Scientist: Our nanobody covers a patch of helices and neighbouring loops on a bacterial RidA family protein.

The target is: MSHHLEYVHGAGDDPRYNMPYTPAIKVHSGKLVYLAGVTAAPIYHSHPHVPAEFDGIPTDPGAQAELTMRNLRNVLRAAGGDLDDVVELTRFIVDLDKNQDAINAVMARHLGTHRPASTSVEVVRLATDPRLVLELAAVAAVPA

The starting nanobody is: EVQLVESGGGLVQAGGSLRLSCVASGITLSDQVMAWYRQPPGNERDWVATIDGDYTLLADSVKGRFTVSRDNAKNTLYLQMNSLEPEDTATYYCWDNDNVIWGQGTLVTVSS

Predicted starting complex, target first:
């Protein structure tokens, strides 16, 4: 458990429900890190885009979520933190009903017991490559 | 220089088995997210399997038939392919996600 973060529940936690997020997180200390959107695409790639650089984006939503969480963790570690330091996630998902269960399973495994505040929305497509089905926007608070 | 070299492809009858190898040089394979892809003749490259640490994911079309693994002492990634079907005919590629590097591929032909 990260001592600089405090989970805040409204009327109290109810264990009858599987809640993959916390309604709010209070940040007591640390430095805020605002992350650019993260996907299964390589974090660094050519601009203008060279299509062959995106050939490693798998069509499977679970495999994309695995790569996305790996990329997220790599950026967080470069900033001196890790996944436990994530305060807020926004999930942009293509074809939500079809893809969300596989994405949820992978993300739950990477997050373990940590429950960032989270919003999920369905989108028509993601900007970097049309194969993408998941993008994460994240804010973290990294201990000094 | 980072290189990935696949081997173990060949001609096999339906129902048979093959084990593909991907030997990495210039990197420590255990530090990477690694994957197998395949490209059927005249088609686009399809994802087959991913390995991240001890965690593995397989495409639905190969679940129960294929297994991905690695031997860190040999710096080698494996794809064990069992119960092969003609639809598994493809060139199989090793992929290093973190270095964004493909191998050159190994051809698997499954005859009916």

Colleague: All structures and binding outcomes here are computed, not measured. Numbering runs sequentially along each chain, without an antibody scheme. Each round mutates the reference, meaning the best nanobody so far.

Scientist: Round one is D52→G in CDR2. The aspartate forms a salt bridge with target R70 and lies against the like-charged E66. What's this likely to do to binding?

Colleague: Likely diminish it. The model finds no reliable pose. Losing the salt bridge probably outweighs any relief from repulsion.

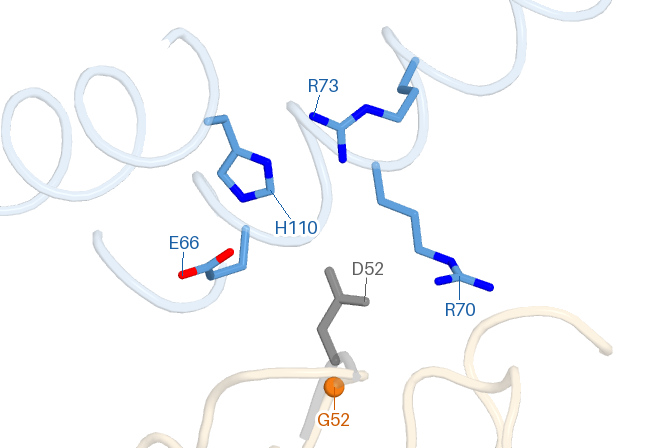
D52→G near target E66 and R70, with the old side chain gray, the new residue orange and the target blue. Here and below, any dashes link polar atoms that lie close in one sampled model; only those that persist from model to model count as bonds in the text.

Scientist: W95→S changes a CDR3 tryptophan resting on target G56. Does it at least match the reference?

Colleague: No, it's predicted to fall far short, with no trustworthy placement. Glycine leaves the target's backbone exposed, and serine probably can't cover it as a broad ring does.

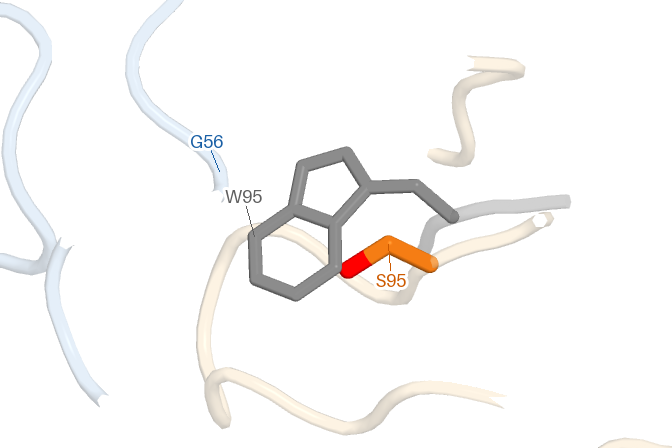
W95→S beside target G56.

Scientist: Next come Y55→H and L57→I in CDR2, with D98→G in CDR3. On the target, the tyrosine touches R109, the leucine meets A63 and E66, and the aspartate pairs with R70. Does binding strengthen or weaken?

Colleague: It's predicted to weaken greatly, and the pose is uncertain. Removing a charge partner for R70 may contribute, but the mutations can't be separated.

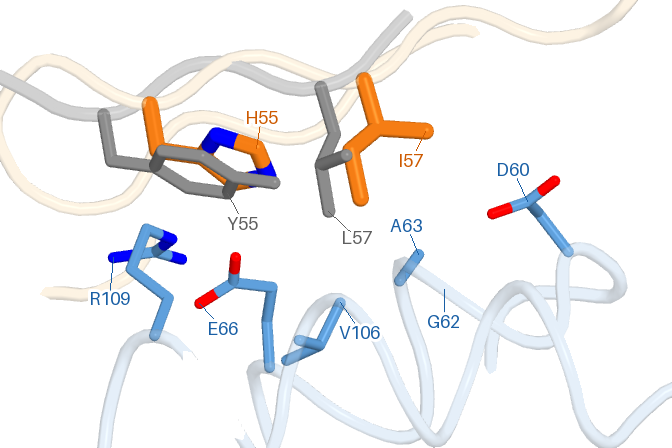
L57→I and Y55→H near target A63, E66 and R109.

Scientist: D52→L, Y55→M and D98→N together replace both acids paired with target R70 and the tyrosine against R109. Would you call that a stronger or weaker binder?

Colleague: Much weaker, by prediction, with no dependable pose. Neither salt bridge can survive, a plausible cause, though no single mutation can take the blame.

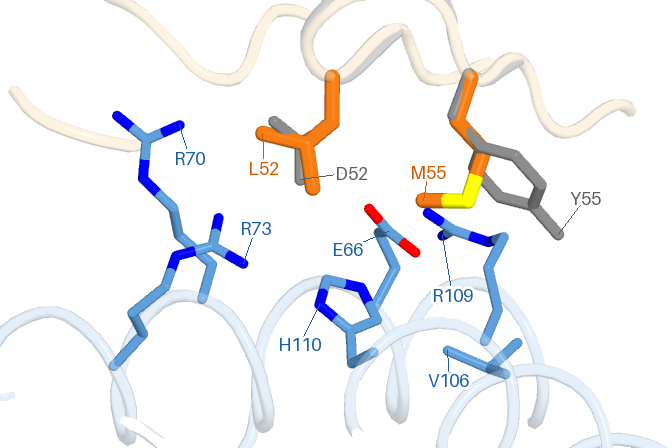
D52→L and Y55→M near target E66, R70 and R109, with the variant laid onto the reference's pose.

Scientist: What's L57→F likely to do alone? That leucine sits against target A63 and E66.

Colleague: Likely enhance binding, so this becomes the reference. Phenylalanine keeps both contacts and adds target G62 and V106, suggesting that its ring fills the helical surface better. The gain comes despite binder V100 losing target P42 and binder W102 losing G56.

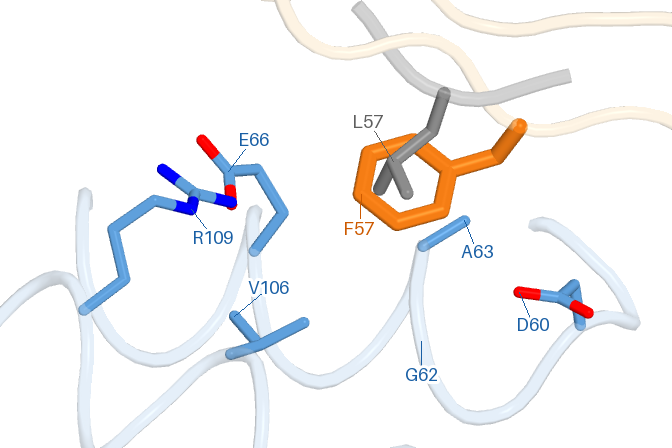
L57→F among target G62, A63, E66 and V106.

Scientist: Now T28→D and V33→A in CDR1, plus L58→Y in CDR2. The threonine has no steady contact, the valine touches target L67 and R70, and the leucine grazes target D60. Does this variant clear the reference's bar?

Colleague: Yes, it's predicted to surpass it, and all three carry forward. Binder A33 keeps only R70, while D28 and Y58 make no lasting contact. The nanobody's V100 and W102 regain their lost contacts. It may settle more snugly, but no one mutation can be credited.

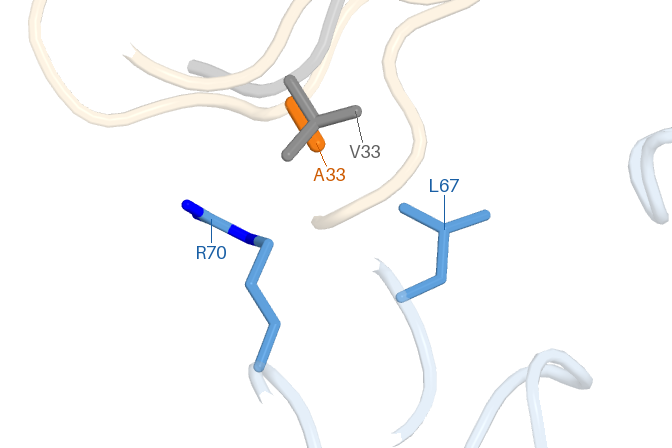
V33→A beside target L67 and R70.

Scientist: F57→D replaces the ring against target G62, A63, E66 and V106. Is binding expected to strengthen or weaken?

Colleague: To weaken sharply, and no convincing pose emerges. Aspartate probably sacrifices the nonpolar packing while bringing negative charge close to E66.

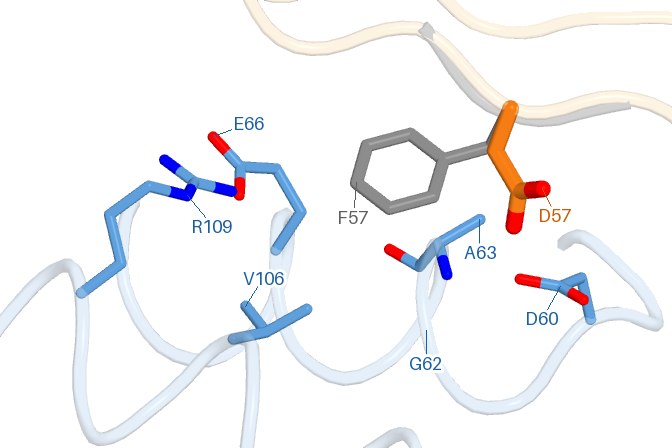
F57→D near target G62, A63, E66 and V106, with the variant laid onto the reference's pose.

Scientist: N97→I alters a CDR3 asparagine touching target L67. Stronger or weaker?

Colleague: Much weaker in the prediction. Isoleucine still meets L67, while binder V100 loses target P42 and W102 loses G56. Its branched shape may disturb the loop, but those same losses accompany the gain from L57→F, so contacts don't fully explain this.

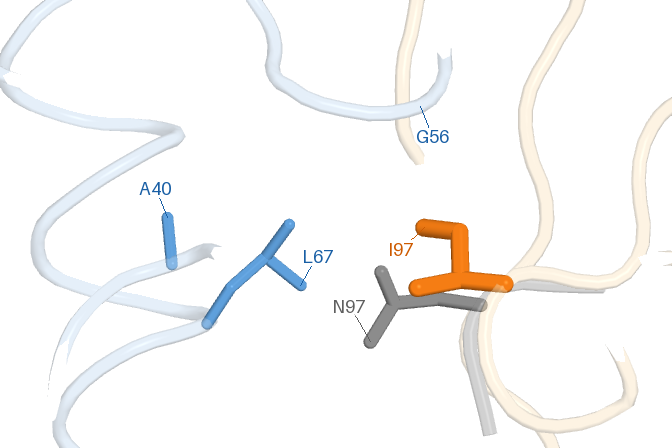
N97→I near target A40, G56 and L67.

Scientist: Take D52→L by itself. The aspartate now lies against target E66 and R70, salt-bridged to the latter. What's the likely effect?

Colleague: Binding likely drops a great deal. Leucine touches both residues but can't pair charges. Framework Y37 gains contact with target D55 and a hydrogen bond to the target's I57 backbone, while binder F57 loses V106. Packing apparently can't replace the salt bridge.

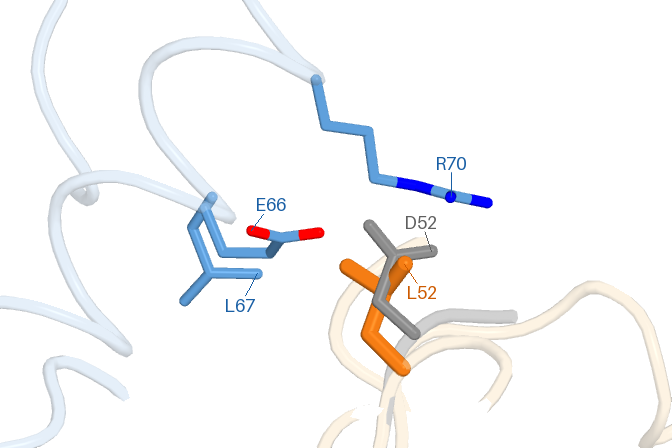
D52→L beside target E66 and R70.

Scientist: F57→M puts a flexible chain where the ring meets target G62, A63, E66 and V106. Is it at least as good as the reference?

Colleague: No, predicted binding falls well short. Methionine keeps only G62 and A63, although binder Y55 picks up E66. Hydrophobicity seems insufficient without the ring's breadth.

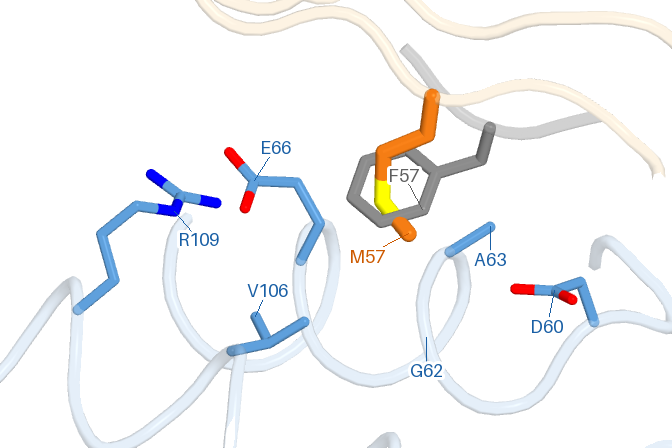
F57→M among target G62, A63, E66 and V106.

Scientist: D98→S changes the CDR3 acid paired with target R70. Which way does binding move?

Colleague: It's predicted to weaken. Serine only brushes R70, which suggests that this salt bridge matters even with binder D52 present.

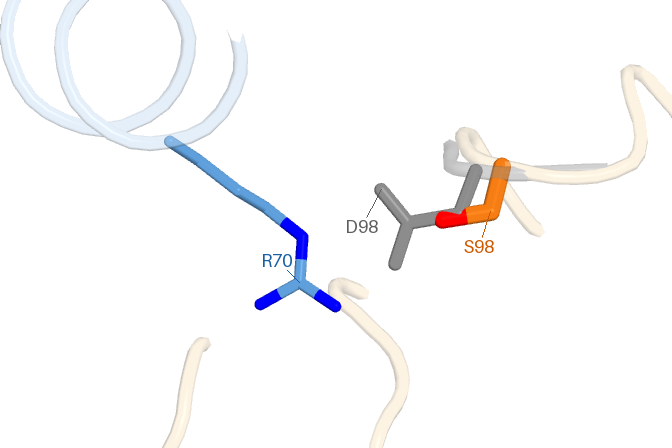
D98→S beside target R70.

Scientist: With D52→P, proline replaces the other acid paired with target R70, the one next to E66. Would that be a stronger or weaker binder?

Colleague: A weaker one, as modelled. Proline touches E66 but loses R70 entirely, again pointing to the missing charge pair.

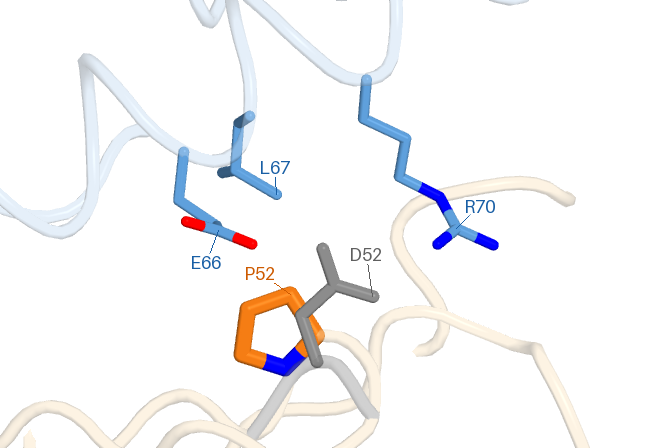
D52→P near target E66 and R70.

Scientist: What is F57→T likely to do, given the ring's contacts with target G62, A63, E66 and V106?

Colleague: Likely diminish binding severely. Threonine just skims A63 and is presumably too short to span the patch.

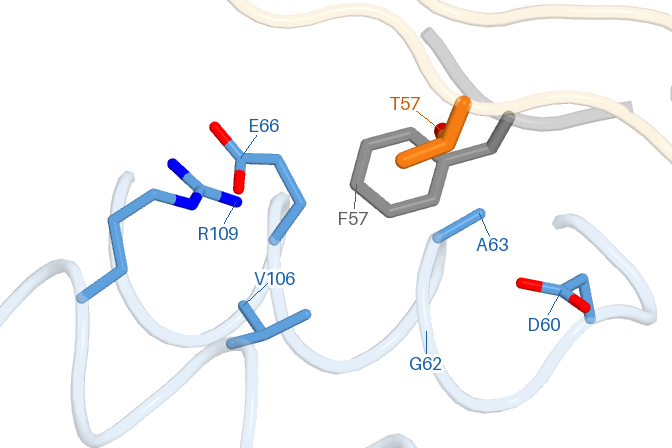
F57→T near target G62, A63, E66 and V106.

Scientist: N97→D turns the amide against target L67 into an acid. Does that hold up against the reference?

Colleague: No, it's predicted to be far worse, with no credible pose. Charge beside leucine may be costly. Since isoleucine also fares badly, the position may need a small, neutral, polar group.

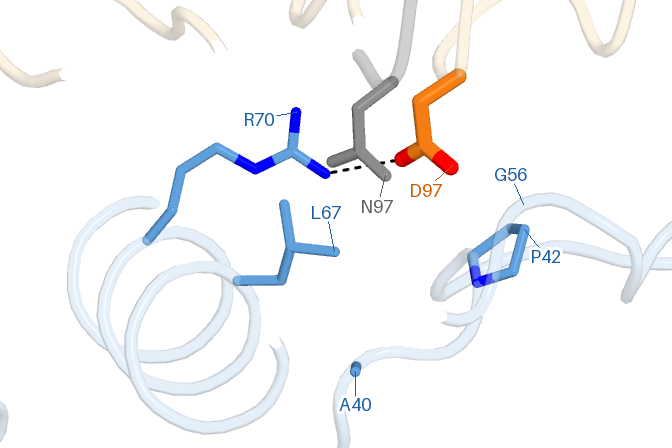
N97→D near target L67 and R70.

Scientist: Y55→V shrinks the CDR2 residue lying against target R109. Does it strengthen or weaken binding?

Colleague: It's predicted to strengthen it, making this the reference. Valine still touches R109. A compact side chain may fit more easily, though the unchanged contacts don't explain the gain.

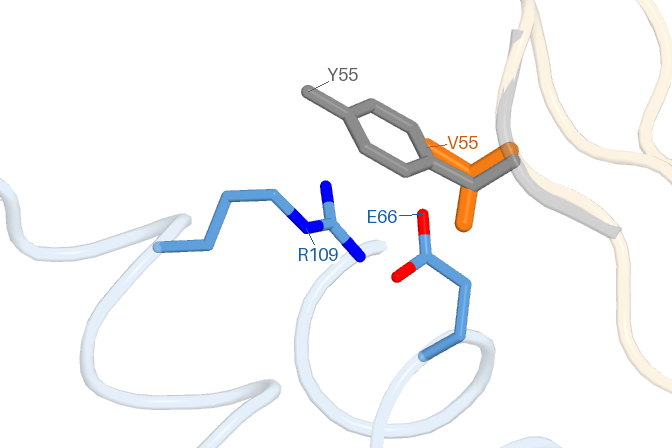
Y55→V near target E66 and R109.

Scientist: D52→Y puts an aromatic ring in place of the acid that touches target E66 and pairs with R70. Stronger or weaker?

Colleague: Far weaker by prediction, and the model can't place it with confidence. Like the other replacements here, it gives up the negative charge, and its bulk may add crowding.

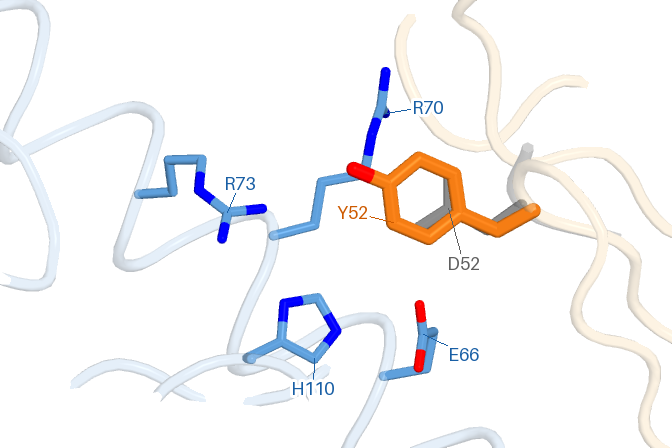
D52→Y near target E66 and R70.

Scientist: Which design comes out best overall?

Colleague: The one carrying T28→D, V33→A, Y55→V, L57→F and L58→Y. It's predicted to bind far better than the start, with a confidently modelled interface.

Its sequence is: EVQLVESGGGLVQAGGSLRLSCVASGIDLSDQAMAWYRQPPGNERDWVATIDGDVTFYADSVKGRFTVSRDNAKNTLYLQMNSLEPEDTATYYCWDNDNVIWGQGTLVTVSS

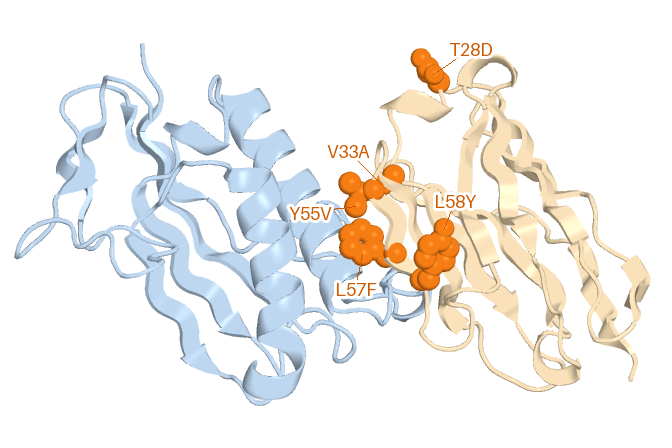
The whole final complex, with the target pale blue, the binder pale orange and side chains that differ from the start as orange spheres.

Scientist: So what does this target want from a binder?

Colleague: The predictions favor two acids, binder D52 and D98, around target R70, which also hydrogen-bonds with the backbone of binder D31. They favor an aromatic ring at binder position 57, spanning target G62, A63, E66 and V106. Elsewhere they prefer tryptophan at 95 over target G56, asparagine at 97 against L67, and valine over tyrosine at 55 against R109.

The nanobody's Y37, W47, V100 and W102 add contacts, mostly with the target's loops, but their importance is untested. The predictions argue against removing either acid, putting a small, charged or flexible residue at 57, shrinking W95, or making position 97 hydrophobic or acidic.